Side-chain swaps in an antibody Fv against an actinomycete ferredoxin

The surface that this antibody Fv covered on its target, a ferredoxin from Actinomycetes, was a hydrophobic patch of leucine, valine and proline with acidic side chains on either side. Stretches of exposed backbone ran along its edges. None of these binders was made or tested, so every structure and every effect on binding is a computed prediction.

Target sequence: MHVDVDTEKCCGAGQCVLLAPEVFDQREEDGIVVLLDAEPAEEQHGPVREAAAVCPGMAISLTP

Starting Fv: VH: QVQLVQSGAEVKKPGSSVKVSCKASGYTFTHHVIHWVRQAPGQGLEWMGIIITSRNRAYYNQRFKGRVTITADESTSTAYMELSSLRSEDTAVYYCARIYVEPFALLYWGQGTLVTVSS VL: DIVMTQTPLSLSVTPGQPASISCRSSQSLVAGYGINLLHWYLQKPGQSPQLLIYKASNRASGVPDRFSGSGSGTDFTLKISRVEAEDVGVYYCMQPFTIYGTFGQGTKLEIK

Binder residues carry H: or L: for the heavy or light chain, and target residues have no prefix. Numbering is sequential along each chain and follows no antibody scheme.

In the starting model, H:Phe104 of CDR-H3 lay against Gln15, Leu18, Leu19 and Val54. CDR-H1 and CDR-H2 faced the acidic stretch containing Glu22 and Asp25, while L:Lys55 paired with Glu50. CDR-L1 and CDR-L3 covered the region around Pro56 and used their backbones for hydrogen bonds. This Fv was the first running best.

1. The first design carried H:I99M, in CDR-H3, where the isoleucine had packed against Leu19. Our model suggested that the swap did not appreciably affect recognition of the target, and the starting Fv remained the running best. The methionine found no steady partner, and L:Leu37 lost its contact with Val54. The packing on Leu19 therefore seemed to contribute little.

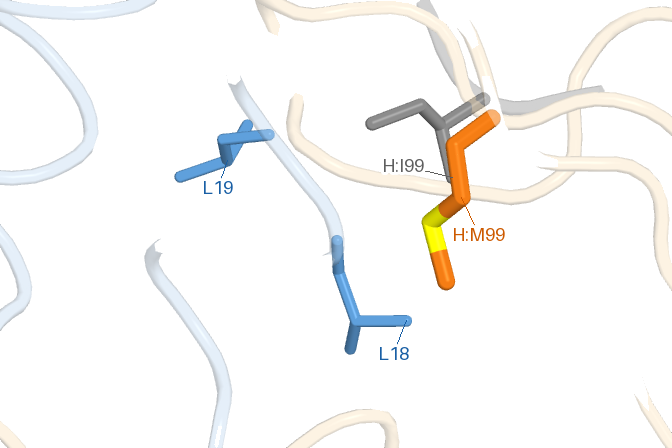
H:I99M is shown near Leu18 and Leu19, with the old side chain in gray, the new one in orange and the target's residues in blue. These views use one predicted model apiece and draw its polar contacts as dashes; some don't hold up in repeat predictions, and the text doesn't count them.

2. L:F97N and L:I99V were made together in CDR-L3. The phenylalanine had rested on Pro56 and the isoleucine on Leu18, while their backbones hydrogen-bonded to Gln15 and Ala13, respectively. In silico, the pair lowered affinity sharply, and it was dropped. The Fv could no longer be placed on the target with confidence, so there were no new contacts to read. Shrinking two hydrophobic side chains, and making one polar, may have undermined the loop, but neither swap could be blamed alone.

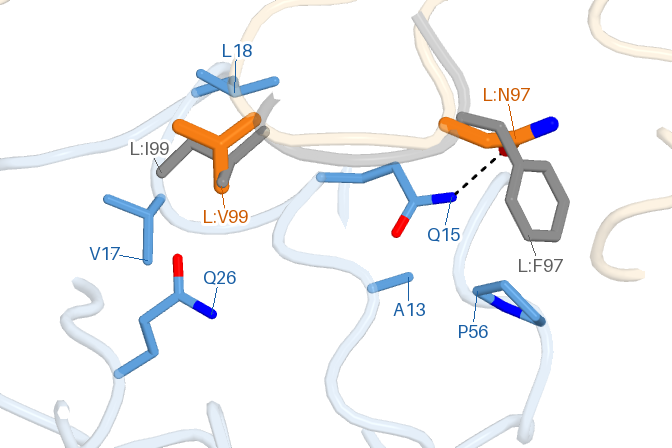
L:F97N and L:I99V are shown with Ala13, Gln15, Val17, Leu18, Gln26 and Pro56.

3. This design combined H:L107V in CDR-H3 with L:A31G in CDR-L1. The leucine had made no steady contact with the target, whereas the alanine had packed against Val54. Adding the two swaps was predicted to make binding tighter, and the design became the running best. H:Val107 also stayed out of contact, and L:Gly31 only grazed Val54, Cys55 and Pro56, so the contacts did not explain the gain. Glycine may have eased the fit of the neighboring backbone, or valine may have settled CDR-H3.

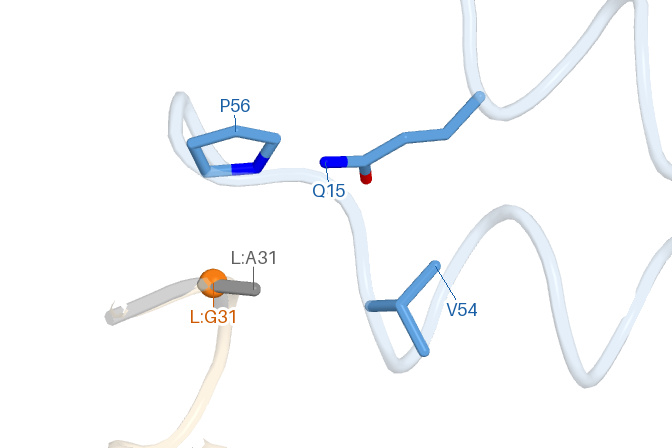
L:A31G is shown beside Gln15, Val54 and Pro56.

4. H:I52V removed one carbon from a CDR-H2 side chain that had leaned on Val17. Introducing it increased the computed affinity, and it was carried forward in the running best. The valine only brushed Val17 and Pro21, and H:Ser54 stopped packing against Glu22. However, H:Arg57 gained a hydrogen bond to the backbone of Gln26, and H:Tyr59 gained one to the same residue. The smaller side chain probably let the loop settle where its polar groups could reach the target.

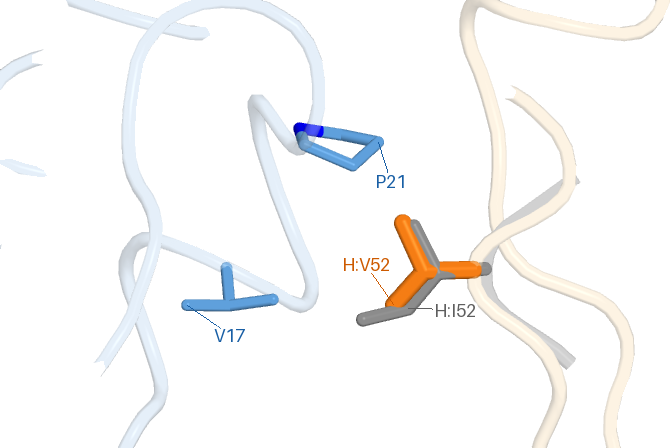
H:I52V is shown with Val17 and Pro21.

5. L:G32M put a long side chain on a CDR-L1 glycine whose backbone had hydrogen-bonded to the backbones of Val54 and Cys55. Our model suggested that this hindered recognition, and the glycine was kept. The methionine packed against Gly57 and Met58, and its backbone bonded to Pro56 instead. Elsewhere, L:Ile35 gained packing on Val54 and H:Tyr59 on Gln26. The original backbone pairing, which may have needed glycine's small size or freedom of conformation, was apparently worth more than all this added contact.

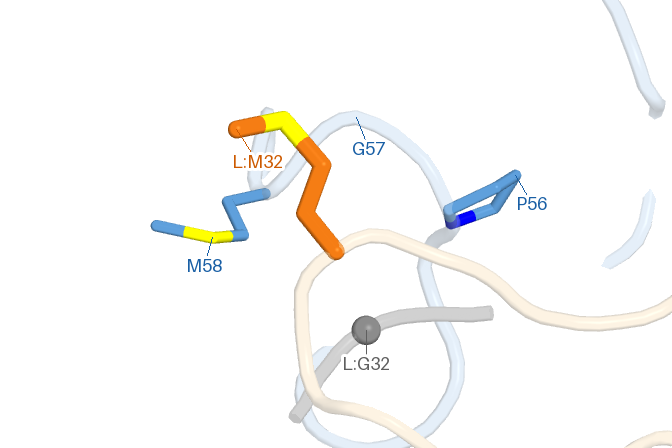
L:G32M is shown with Pro56, Gly57 and Met58, with the old binder laid onto the new pose.

6. H:H31S replaced a CDR-H1 histidine that had hydrogen-bonded to Glu22 and Gln44 and packed against Glu22 and Glu43. In silico, the swap lowered affinity, leaving the running best as it was. Serine kept a hydrogen bond to Glu22 but made none of the other contacts. It was presumably too short to span the gap between the Glu22 loop and the neighboring helix as the imidazole ring had.

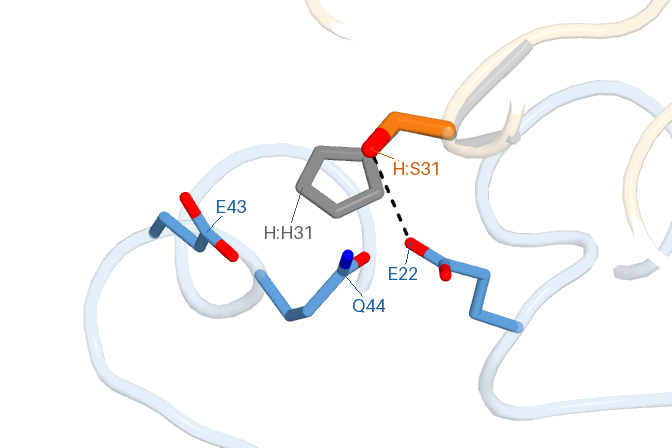
H:H31S is shown with Glu22, Glu43 and Gln44.

7. H:V33S, also in CDR-H1, changed a valine that had sat against Leu18 and Pro21. Adding it was expected to make binding much weaker, and it was not kept. The prediction gave no reliable arrangement of the complex. Because this swap came alone, the loss could be assigned to this position. A likely reason was that a small hydroxyl side chain, which is costly to strip of water, was a poor cover for two nonpolar residues.

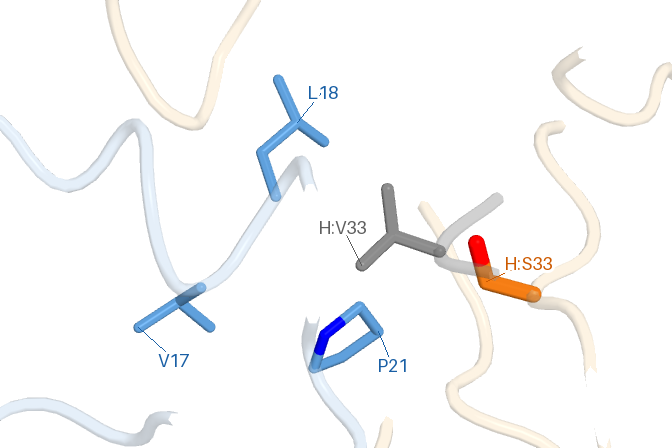
H:V33S is shown next to Val17, Leu18 and Pro21.

8. H:R57K exchanged one positive residue for another in CDR-H2. The arginine had formed a salt bridge with Asp25 and a hydrogen bond to the Gln26 backbone. Introducing lysine decreased the predicted affinity, so arginine stayed. The salt bridge survived, but the backbone bond did not. H:Thr30 also lost its hydrogen bond to Glu22, H:His31 its packing there, and H:Arg55 its bond to the Phe24 backbone. Charge alone seemed insufficient, perhaps because arginine's broad guanidinium group could engage both partners at once.

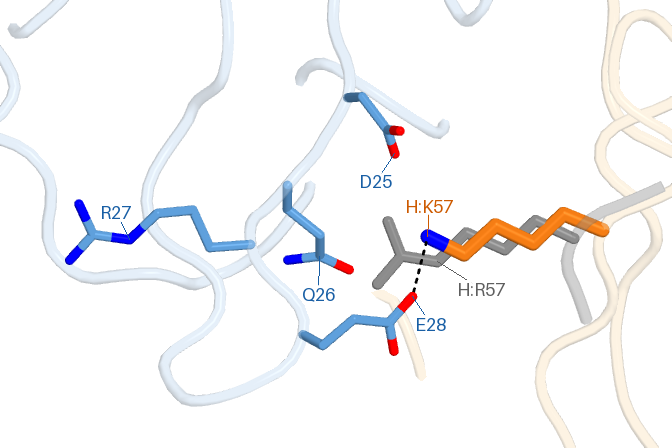
H:R57K is shown with Asp25, Gln26, Arg27 and Glu28.

9. H:H35N in CDR-H1 was paired with H:R55H in CDR-H2. H:His35 had scarcely reached Leu18, while H:Arg55 had lain against Asp25, formed a salt bridge with it and hydrogen-bonded to the backbones of Pro21 and Phe24. Our model suggested that the pair severely hindered recognition, and both were discarded. H:Asn35 made no steady contact, and H:His55 only skimmed Pro21, Asp25 and Leu36. Packing on Glu22 and Leu19 was lost elsewhere, despite new contacts to Glu43 and Gln26. Losing the arginine's network was the likelier cause, although the swaps were not separated.

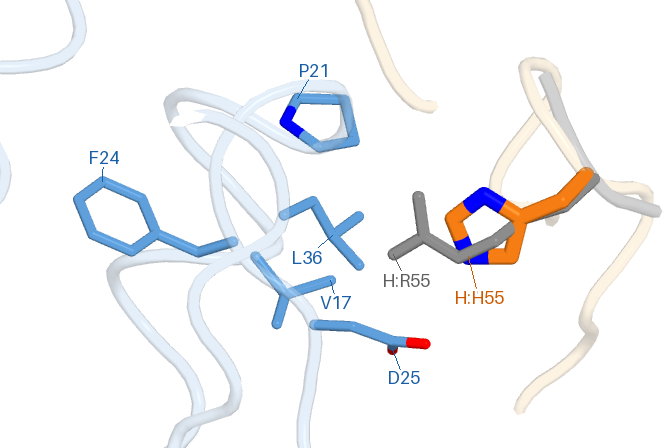
H:R55H is shown among Val17, Pro21, Phe24, Asp25 and Leu36.

10. H:R57N put a shorter, neutral amide in place of the arginine that had held Asp25 and the Gln26 backbone. In silico, affinity fell steeply, and the running best was unchanged. The asparagine had no steady contact with the target. H:Tyr59 traded its hydrogen bond to Gln26 for packing, and H:Arg55 lost its bond to Phe24. The larger penalty than with lysine suggested that reaching Asp25 with a positive charge mattered in its own right.

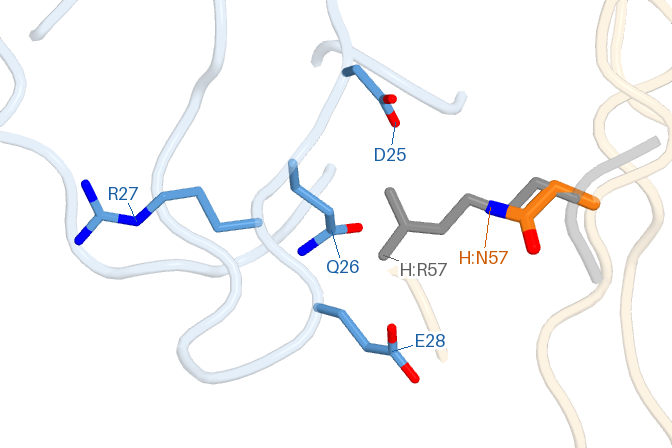
H:R57N is shown alongside Asp25, Gln26, Arg27 and Glu28.

11. This design joined H:H31N with L:I99L. The histidine had engaged Glu22, Glu43 and Gln44, and the isoleucine, in the running best, had packed against Val17 and Leu18 while bonding backbone to backbone with Ala13. Adding both was predicted to make binding far weaker, and neither was kept. The asparagine made only glancing contacts, while the leucine retained Ala13 and Leu18 but exchanged Val17 for Gly14. Hydrogen bonds from H:Thr30 to Glu22, H:Arg55 to Phe24 and H:Tyr59 to Gln26 disappeared, and new CDR-H2 contacts with Leu18, Glu22 and Asp25 did not compensate. Given design 6, losing the histidine probably contributed, but the leucine's share was unknown.

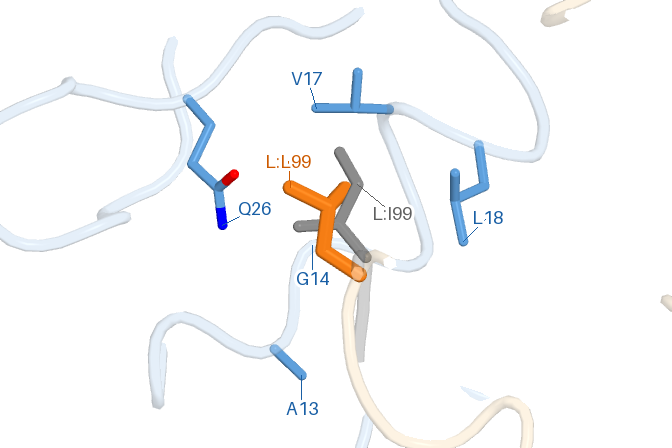
L:I99L is shown with Ala13, Gly14, Val17, Leu18 and Gln26.

12. H:S54G in CDR-H2 came with L:L37Q in CDR-L1. The serine had lightly touched Pro21 and Glu22, and the leucine had packed against Gln15 and Val54. Introducing the pair greatly decreased the modelled affinity, so the running best stood. No trustworthy pose emerged. A polar amide may have suited Val54 poorly, or glycine may have loosened the loop carrying the two arginines, and this design could not distinguish the two.

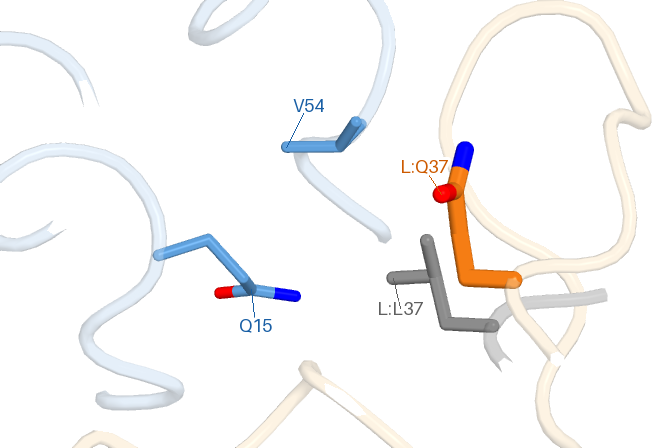
L:L37Q is shown beside Gln15 and Val54.

13. H:R57S placed a small hydroxyl side chain where arginine had reached Asp25 and the Gln26 backbone. Our model suggested that it strongly hindered recognition, and it was set aside. Serine made no lasting contact, H:Tyr59 lost its hydrogen bond to Gln26, and H:His31 lost its packing on Glu22. Together with lysine and asparagine, this implied that the position needed length and positive charge, and did best with the additional hydrogen bonding of arginine.

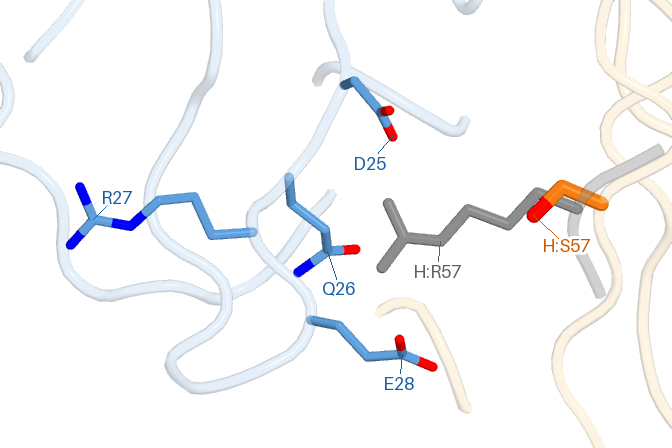
H:R57S is shown near Asp25, Gln26, Arg27 and Glu28.

14. H:Y100E in CDR-H3 was combined with L:P96I in CDR-L3. The tyrosine had had no steady partner on the target, and the proline had only just reached Gln15 and Leu18. In silico, the pair raised affinity, and this design became the running best. The glutamate likewise stayed out of contact, and the isoleucine grazed the same two residues, so the contacts offered no explanation. An indirect effect on loop shape was possible, with neither swap entitled to the credit alone.

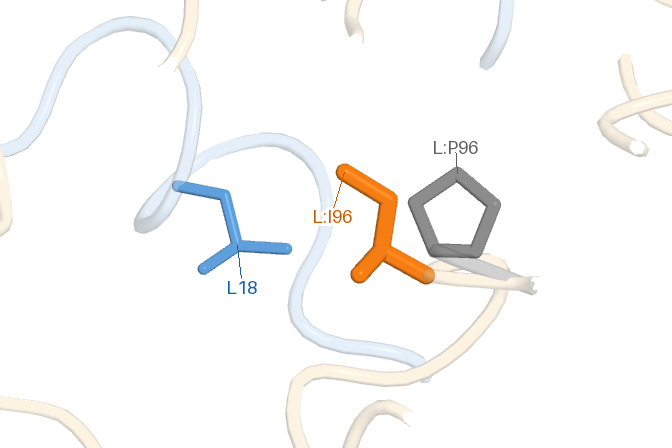
L:P96I is shown with Leu18.

15. H:H31S was tried again, now with L:G31A, which restored the starting alanine. In the running best, the histidine had hydrogen-bonded to Glu22 and packed against Glu22 and Glu43, and the glycine had brushed Val54, Cys55 and Pro56. Adding the pair was expected to make binding weaker, and it was not carried forward. The serine made only faint contacts. The alanine packed on Val54 again, but neighboring L:Gly32 lost its backbone bond to Cys55, while L:Leu37 gained packing on Gln15 and L:Ile96 on Leu18. The methyl group may have disturbed the backbone pairing, although design 6 suggested that the serine alone could account for the loss.

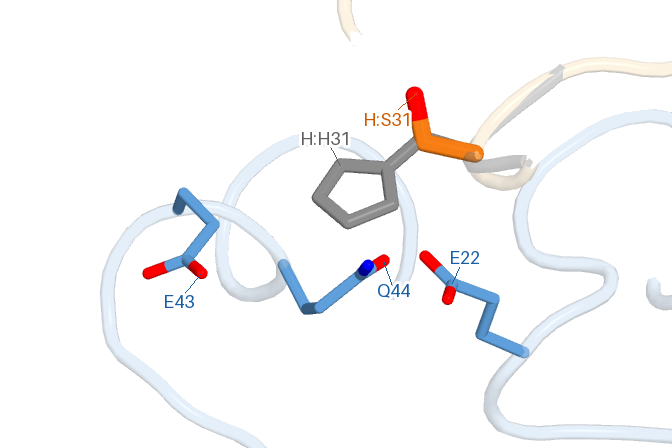
H:H31S is shown facing Glu22, Glu43 and Gln44.

16. L:F97M replaced the CDR-L3 phenylalanine that had rested on Pro56 and hydrogen-bonded through its backbone to Gln15. Introducing methionine decreased the predicted affinity, and phenylalanine stayed. Both contacts persisted, and L:Leu37 and L:Ile96 even gained packing on Gln15 and Leu18, respectively, so no lost contact explained the result. A rigid aromatic face often stacks well on proline, and a flexible thioether may have been a poorer substitute.

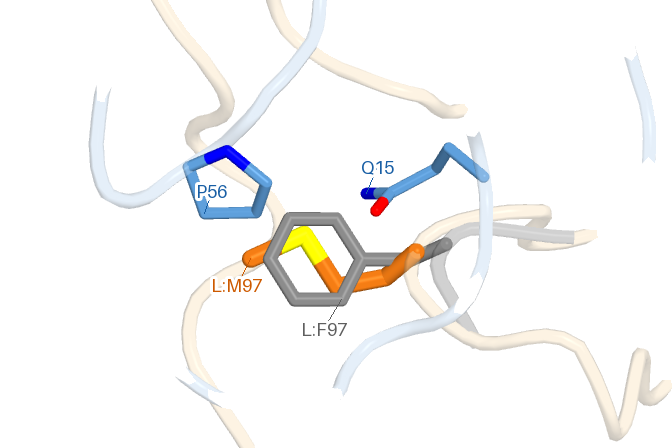
L:F97M is shown with Gln15 and Pro56.

The best overall was design 14, which carried H:I52V, H:Y100E, H:L107V, L:A31G and L:P96I. It was predicted to bind far better than the starting Fv, and its interface was modelled with confidence.

Final Fv: VH: QVQLVQSGAEVKKPGSSVKVSCKASGYTFTHHVIHWVRQAPGQGLEWMGIIVTSRNRAYYNQRFKGRVTITADESTSTAYMELSSLRSEDTAVYYCARIEVEPFALVYWGQGTLVTVSS VL: DIVMTQTPLSLSVTPGQPASISCRSSQSLVGGYGINLLHWYLQKPGQSPQLLIYKASNRASGVPDRFSGSGSGTDFTLKISRVEAEDVGVYYCMQIFTIYGTFGQGTKLEIK

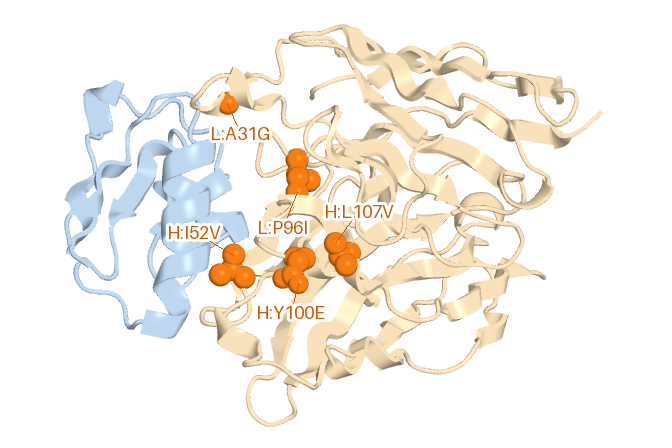
The whole final complex is shown with the target in pale blue, the binder in pale orange and the side chains that differ from the start as orange spheres.

On the acidic side of this target, the predictions favored long, positive hydrogen-bond donors. H:Arg55 and H:Arg57 each paired with Asp25 and bonded to nearby backbone, supported by H:Tyr59 at Gln26 and by H:Thr30 and H:His31 at Glu22. Over the hydrophobic patch, they favored nonpolar side chains, with valine at H:33 on Leu18 and Pro21 and an aromatic ring at L:97 on Pro56. L:Leu37 and L:Ile99 fitted that pattern but were changed only in paired swaps. H:Phe104 in the center, L:Tyr33 on Ala53 and Met58, and H:Val101 and L:Lys55 at Glu50 were never varied, so their importance rested on contacts alone.

The predictions also favored small residues where loops approached the target closely, namely glycine at L:32 and valine at H:52. They went against short, neutral replacements for H:Arg57, smaller residues in place of H:His31, polar side chains over the hydrophobic patch, and bulk that displaced backbone hydrogen bonds. The predicted gains all came from swaps whose new side chains touched the target lightly or not at all, while the main contacting residues stayed in place.